Tuning a minibinder against the helical face of PhoR

A phenylalanine lies along a helical face of PhoR, the phosphate regulon sensor protein of Enterobacteriaceae, on a strip of leucines, methionines and valine bordered by charged side chains. A 94-residue minibinder was fitted to this face and then mutated. All structures and binding effects described here, however plausible, were computed and never measured.

The target sequence was: MVLTTEDGGIFWCNGLAQQVLGLRWPDDNGQNILNLLRYPEFTQYLKTRDFIRPLNLVLNTGRHLEIRVMPYTDQQLLMVARDVTQMHQLEGARRNFFANVSHELRTPLTVLQGYLEMMQEQPLEGATREKALHTMREQTHRMEGLVKQLLTLSKIEAAPALLLNERVDVPMMLRVVEREAQALSQQKHTFTFEVDARLSVLGNEEQLRSAISNLVYNAVNHTPAGTHITVRWQHVTHGAEFSVEDNGPGIAPEHIPRLTERFYRVDKARSRQTGGSGLGLRL

The starting binder was: SEEREREEEELDRKVARNFLAFLFEIAVRRGNPELLRILREIEREADGEMSFEEFMILLFEKLMARGFSENQAIAYIAELLLEFIRRLMRRIER

Predicted starting complex, target first:
């Protein structure tokens, strides 16, 4: 963690920031972080002040950092950097492994396809047929083994995506979210939940709950006391729309409340942003 | 030989087309319009001349462009691929 003035003047950092960012405390007290982290991407990130999204930065050491910046007080910034190098290496390895398995599947699949075509034209008989079937069963087991290695690599979140047929009771989910948001707010916010009680969608309940909860809780956490928050769940021409709106001041995170394209055509939530690319929830 | 290589390339493209046809059938049967949209895009981009490996990679990229993580895309494709392999073997045994 690093605390700076709005123009990047460092006045505190912790031990982890020294290790990850190469800062030296207290030696760098009063230094400008833009002079110590000389990356155009970081300079532009501070200049545009689009802090809703983290900055992904690749250092000349080869480290991959995820940097988040948020207001700490009036005129002060809190910067949090995470080393995500290992996560990026794993993602690249997964893509390469997928490509390699796809390449290795070509040969056994073409063998099976060739046998299928040959047997459709001229049926095999006797020992020749049994040998061909044995070979094809071995190739099938080999292919299943290769594909199961992909599943083992990716097992963590795959099943939710494959269950897109699950009916999700969003009205019930929103009743739970309302109670949790009111508790989180500690009576500092007022809420309106405009929920079509008959409107459910197909998707994954846990992913949708996470996405909806994040949008609502971010509105509570990033708006001042006295803010009114309106949550809507309503039918639209091509599906369902989820939106979170607030009447808070201008530093609040960008709100892009929408469900994935698989469930509805999306109207972007109203946020106080000039650069809304405007994509909402994705499942 | 060159003749053998040409035959293997043709079988490879046939496997890709058969897998694409299988995925279209699954998308229709299970009522998955997003998958249908992806498959139509691939069909247009492939112009009928796609190897199995190229199809697999393009499908992976299309799923990620629609918001799938790498893990989600790999597992989604892997489950469908297992179904396809098992269908092929059942056809051969009959």
């Amino acid at each position: 963690m690093v605390l700076t003035t709005e123009d990047g003047g460092i006045f505190w950092c912790n031990g982890l920031a020294q290790q990850v960012l190469g800062l030296r405390w207290p030696d760098d007290n009063g230094q400008n972080i833009l002079n110590l982290l000389r990356y155009p991407e970081f300079t532009q990130y501070l200049k545009t002040r689009d802090f809703i999204r983290p900055l992904n930065l690749v250092l000349n050491t080869g480290r991959h950092l995820e940097i988040r910046v948020m207001p700490y007080t009036d005129q002060q910034l809190l910067m949090v950097a995470r080393d995500v190098t290992q996560m990026h290496q794993l993602e690249g390895a997964r893509r390469n492994f997928f490509a390699n398995v796809s390449h290795e599947l070509r040969t056994p699949l073409t063998v099976l396809q060739g046998y299928l075509e040959m047997m459709q034209e001229q049926p095999l008989e006797g020992a020749t047929r049994e040998k061909a079937l044995h070979t094809m069963r071995e190739q099938t087991h080999r292919m299943e083994g290769l594909v199961k290695q992909l599943l083992t690599l990716s097992k963590i979140e795959a099943a939710p995506a494959l269950l897109l047929n699950e009916r999700v009771d969003v009205p019930m989910m929103l009743r739970v979210v309302e109670r949790e948001a009111q508790a989180l707010s500690q009576q500092k916010h007022t809420f309106t939940f405009e929920v079509d009680a008959r409107l459910s969608v197909l998707g994954n309940e846990e992913q949708l709950r996470s996405a909806i909860s994040n949008l609502v809780y971010n509105a509570v956490n990033h708006t001042p006391a006295g803010t009114h928050i309106t949550v809507r769940w309503q039918h639209v021409t091509h599906g369902a729309e989820f939106s979170v709106e607030d009447n808070g001041p201008g530093i609040a995170p960008e709100h892009i409340p929408r469900l994935t394209e698989r469930f509805y055509r999306v109207d972007k939530a109203r946020s106080r942003q000039t650069g809304g690319s405007g994509l909402g929830l994705r499942l | 030989s060159e003749e053998r290589e040409r035959e293997e390339e043709e079988l490879d493209r046939k496997v890709a087309r058969n897998f694409l046809a299988f995925l279209f059938e699954i998308a229709v049967r299970r009522g998955n319009p997003e998958l249908l949209r992806i498959l139509r895009e691939i069909e247009r981009e492939a112009d009928g001349e796609m190897s199995f490996e190229e199809f697999m990679i393009l499908l992976f990229e299309k799923l990620m462009a629609r918001g799938f993580s790498e893990n989600q895309a790999i597992a989604y494709i892997a489950e469908l691929l297992l179904e396809f392999i098992r269908r092929l073997m059942r056809r051969i045994e009959r």

That phenylalanine, target F98, lay against M56 and F60 of binder helix 3 and I74 and I77 of helix 4. Helix 4 continued along the hydrophobic strip, while helix 1 met target R106, T110, Q113 and E117. Each candidate was built on the best design so far, called the baseline. Mutations always refer to the binder.

The first candidate was M56H/A75Q. M56 had rested on target F98 and S102, while A75 in helix 4 only grazed target L151, S154 and A158. The variant was predicted to perform worse than the baseline. The pose shifted and Q75 settled on target L151, but H56 lost F98 and helix 1 loosened. A polar ring probably covered the phenylalanine less well than flexible methionine, though neither mutation was tested alone.

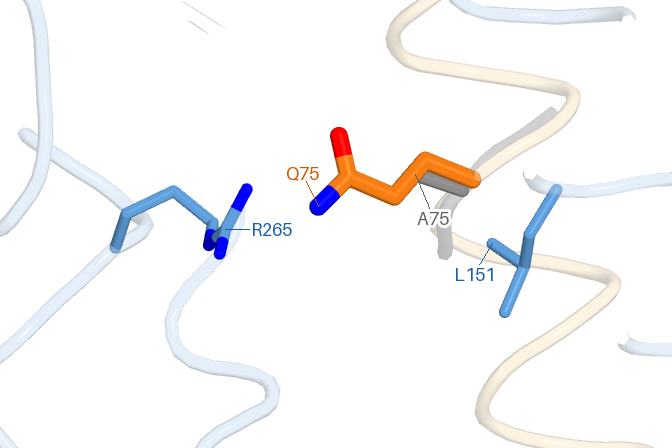
A75Q near target L151 and R265, with the old binder laid onto the new pose; in the close-ups, old side chains are gray, new ones orange and target residues blue. Each close-up shows one of several predicted models, with close polar atoms joined by dashes; the discussion ignores those that don't recur across predictions.

Next came L11V/R30K/F60V. In helix 1, L11 had touched target T110 and G114, and R30 had brushed target N165; F60 had covered target R95 and F98. Next to the baseline, this variant was expected to bind less well. V11 kept only T110, V60 kept only F98, and K30 had no steady partner. The short valines may have lacked reach, and the salt bridge from binder K14 could not hide a loss of its packing on target E117.

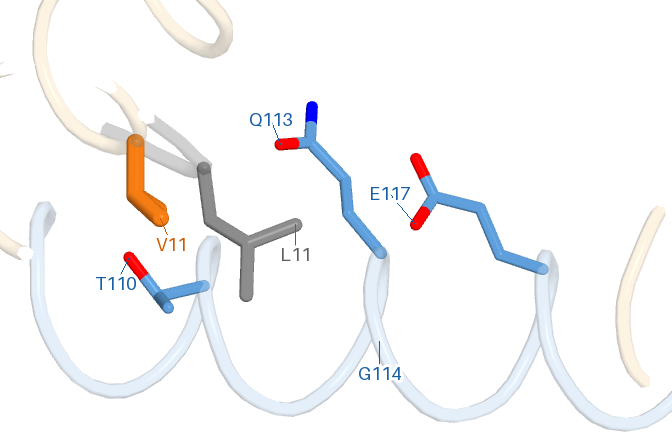
L11V beside target T110, Q113, G114 and E117.

In N18S/R94Q, helix 1 gave up an asparagine that hydrogen-bonded to target Q113, and the binder's last residue, which had no steady contact, lost its charge. The pair seemed to help predicted binding and became the baseline. S18 only skimmed Q113 and Q94 brushed target R129, but binder M89 gained target R137 and T140, and binder I92 exchanged target M119 for Y115. Removing a positive charge near target arginines may have let the end of helix 4 settle.

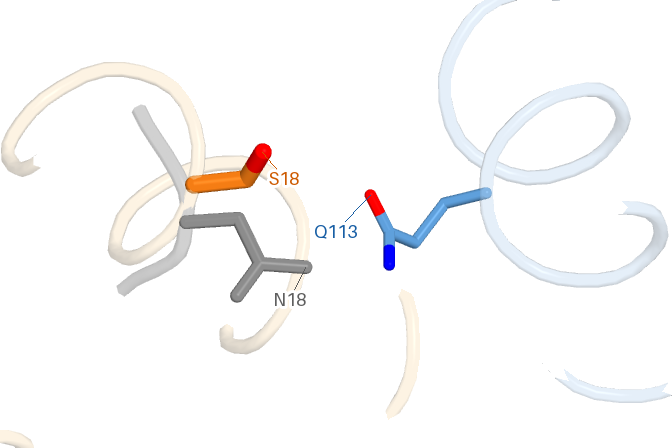
N18S beside target Q113.

R86N/M89E altered that same stretch of helix 4. R86 had formed a salt bridge with target E144, and M89 had lain across target M136, R137 and T140. In the model, these mutations appeared unfavorable to binding. N86 scarcely reached E144, while E89 kept only T140 and brought its negative charge close to E144. Replacing an attraction with a repulsion, while uncovering a methionine, plausibly explained the loss.

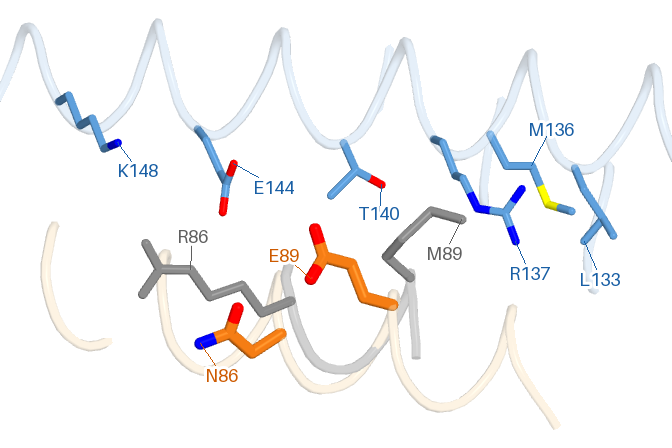
M89E and R86N with target L133, M136, R137, T140, E144 and K148.

The following candidate was R30M/F60L. R30 by then lay against target E166, and F60 still covered target R95 and F98. In comparison to the baseline, this binder showed a gain in predicted affinity, and both mutations were kept. In a shifted pose, M30 met target L283 and L60 held on to F98. Leucine may have fitted where the shorter valine had not, or the new hydrophobic contact at position 30 may have been responsible.

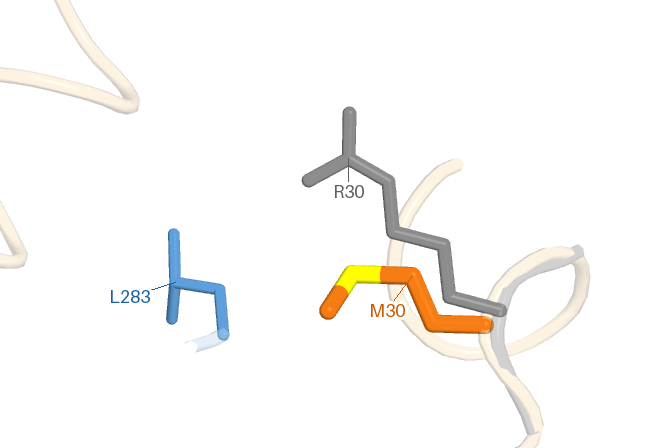
R30M near target L283, with the old binder laid onto the new pose.

E53N/Y76F/I77Y followed. E53 in helix 3 had hydrogen-bonded to target H103, Y76 in helix 4 had no steady partner, and I77 had touched target F98. Binding was predicted to be greatly weakened relative to the baseline. The binder shifted, N53 traded H103 for target S102, and F76 found target L279, but Y77 held no lasting contact. Tyrosine may have been too bulky beside F98, and asparagine too short to reach H103.

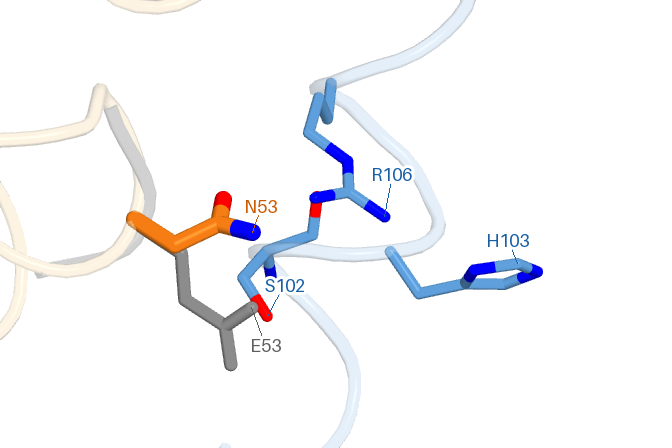
E53N with target S102, H103 and R106, the old binder laid onto the new pose.

D12M/M56F/L88I touched three helices. D12 had formed a salt bridge with target R106, M56 had lain on target F98 and S102, and L88 had lightly met target L109, L112, Q113 and L116. The variant was computed to perform far worse than the baseline. No reliable pose emerged, so contacts could not explain the result. Losing the charge pair or crowding F98 with a rigid ring were both possible causes.

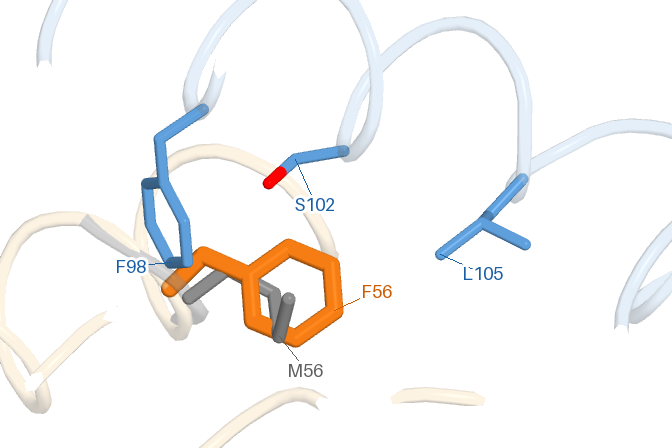
M56F with target F98, S102 and L105, the variant laid onto the earlier design's pose.

In D12Y/L81A/R86E, the residues replaced were D12, paired with target R106, L81, resting on target V147, and R86, paired with target E144. Next to the baseline, the variant was predicted to bind much more weakly. The pose moved; Y12 still leaned on R106 and A81 on V147, but E86 had no steady partner. Both salt bridges were gone, and an acid at position 86 was probably repelled by E144.

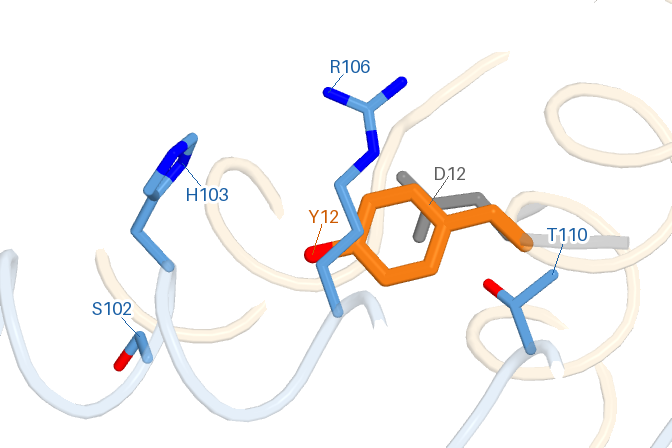
D12Y with target S102, H103, R106 and T110, the old binder laid onto the new pose.

E34D/F55V/E79V changed residues in helices 2, 3 and 4, none of which held a steady target contact in the baseline. The set seemed to help binding in the model and was carried forward. V79 brushed target L151, while D34 and V55 stayed clear. The pose shifted, with binder E53 gaining target S102 and binder S18 giving up a hydrogen bond it had formed with target Q113. Removing a charge beside a leucine may have helped, but the contacts explained little.

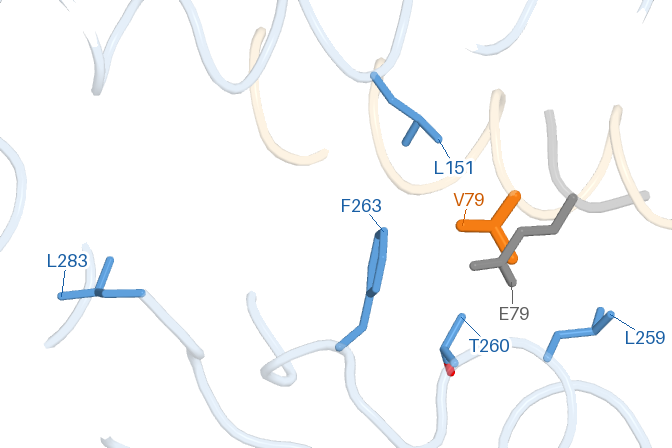
E79V with target L151, L259, T260, F263 and L283.

Then came F52Y/L82K. F52 in helix 3 had sat on target L105 and L109, and L82 in helix 4 on target E144 and V147. Placed in the baseline, the pair appeared unfavorable to predicted binding. Y52 kept both leucines and added hydrogen bonds to the target backbone at S102 and R106. K82, however, hardly reached V147, and binder R86 lost its salt bridge. Putting a charge on the hydrophobic strip probably cost more than any benefit from tyrosine.

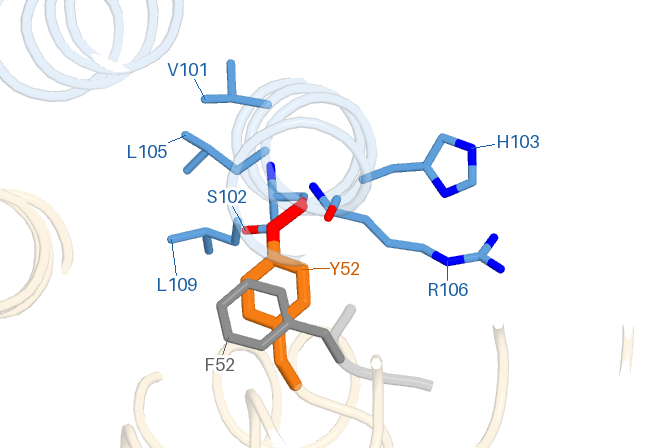
F52Y with target V101, S102, H103, L105, R106 and L109.

F52L/L80A again replaced the ring on target L105 and L109, along with a helix 4 leucine that had no steady target contact. Compared with the baseline, this binder showed a loss of computed affinity. The pose shifted, and L52 lost L105 and only grazed L109. Leucine may have been too small to span the two, although A80 could also have disturbed the binder's own packing.

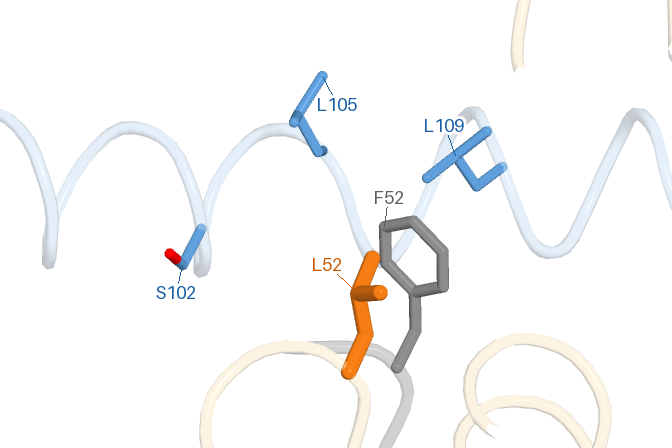
F52L with target S102, L105 and L109.

N71Q/E93N changed both ends of helix 4. N71 had hydrogen-bonded to target R94 and touched target S154, while E93 had formed a salt bridge with target R137. Predicted binding was weakened relative to the baseline. In a shifted pose, Q71 kept both neighbors without the hydrogen bond, N93 made no steady contact, and binder R86 parted from target E144. Losing polar anchors along the helix was a likely cause.

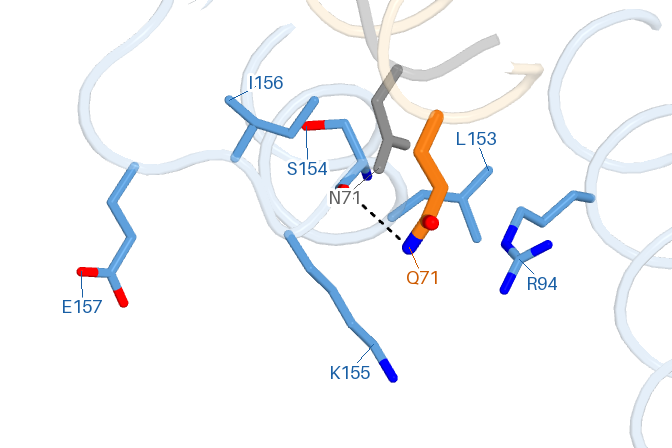
N71Q with target R94, L153, S154, K155, I156 and E157.

In Y76K/V79Y, also on helix 4, Y76 had no lasting partner and V79 had only skimmed target L151. The variant was predicted to perform on par with the baseline, which was retained. K76 remained free, and Y79 lay on target L151 and L163. The pose shifted, however, and binder E70 and N71 lost packing on target R95 and R94, perhaps cancelling the gain.

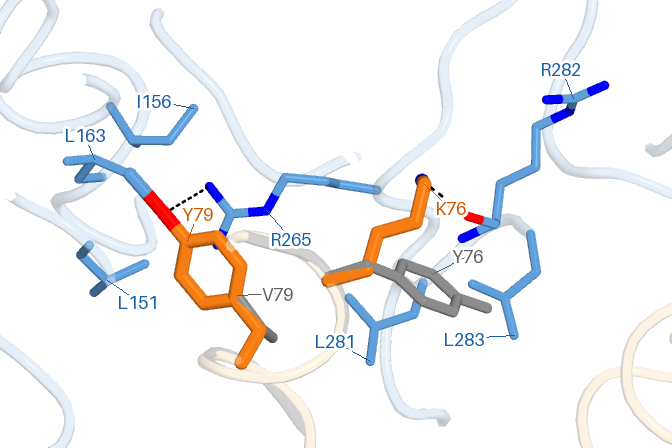
V79Y and Y76K with target L151, I156, L163, R265, L281, R282 and L283, the old binder laid onto the new pose.

D12T/Q72G/A78E came next. D12 had paired with target R106, Q72 in helix 4 had no steady contact, and A78 had nestled against target L150 and L151. Next to the baseline, this variant was expected to bind far worse. It yielded no dependable pose, leaving the cause uncertain. Glutamate would suit those leucines poorly, glycine can weaken a helix, and threonine cannot form a salt bridge.

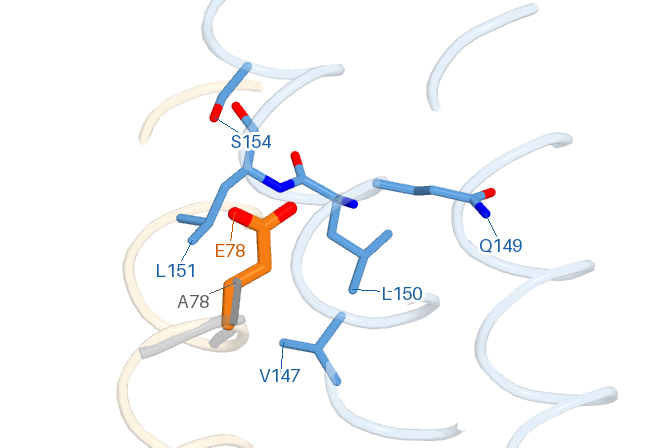
A78E with target V147, Q149, L150, L151 and S154, the variant laid onto the earlier design's pose.

I26G/E70G removed two side chains. I26 in helix 1 had no steady target contact, whereas E70 in helix 4 had touched target E91 and formed salt bridges with target R94 and R95. The pair seemed not to matter for predicted binding, and the baseline stayed. The pose shifted, G26 remained clear, and G70 just brushed R94. Those salt bridges, at the edge of the site, may have been worth little in competition with water.

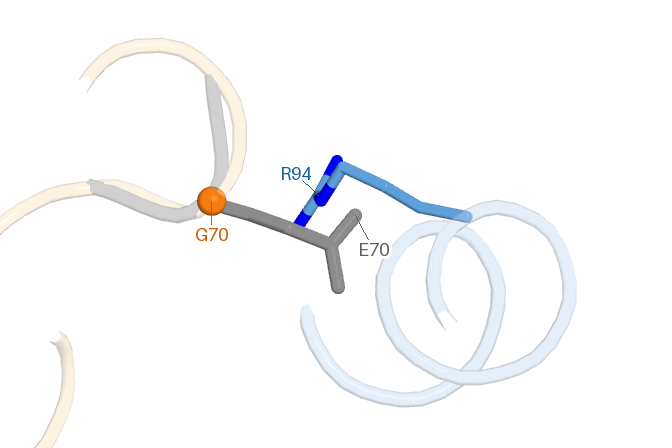
E70G beside target R94, with the old binder laid onto the new pose.

In I77V/E93L, I77 had rested on target F98 and E93 had paired with target R137. Placed in the baseline, these mutations appeared strongly unfavorable to modelled binding. V77 still touched F98, while L93 merely grazed target L133 and R137. Binder I92 also lost target Y115, and E70 and N71 lost packing on their arginines. As with E93N, the missing salt bridge was a suspect, though valine may also have covered F98 less fully.

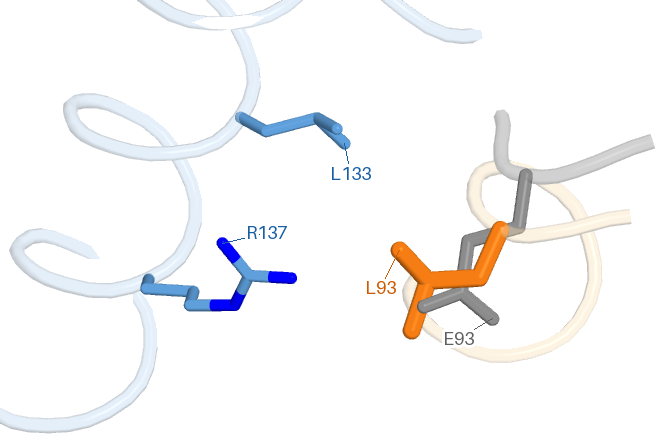
E93L with target L133 and R137.

The best design overall carried N18S/R30M/E34D/F55V/F60L/E79V/R94Q. It was predicted to bind far better than the start, with a confidently modelled interface.

Its sequence was: SEEREREEEELDRKVARSFLAFLFEIAVRMGNPDLLRILREIEREADGEMSFEEVMILLLEKLMARGFSENQAIAYIAVLLLEFIRRLMRRIEQ

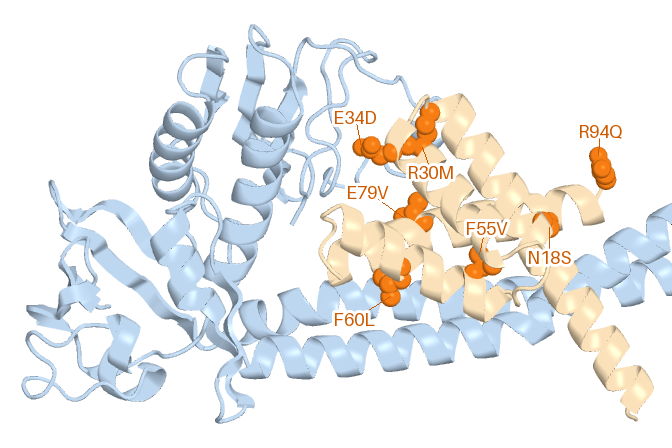
The whole final complex, with the target pale blue, the binder pale orange and side chains that differ from the start as orange spheres.

Because mutations always came in groups, the lessons for single positions remained inferences. The predictions favored flexible or branched hydrophobic side chains around target F98, supplied by binder M56, L60, I74 and I77, and an aromatic ring at binder position 52 over target L105 and L109. Along helix 4, they favored a small A78 against target L150 and L151, leucines at 81 and 82 on target V147, and M89 and I92 over target M136.

At the borders, the predictions favored binder D12 opposite target R106, R86 opposite E144 and E93 opposite R137, with E53 reaching H103; every candidate that replaced one of these fared worse. Binder positions 18, 70 and 79 were more forgiving. The changes to avoid, by these predictions, were charges on the hydrophobic strip, acids near target E144, new rings at binder positions 56 and 77, and the loss of those three salt bridges.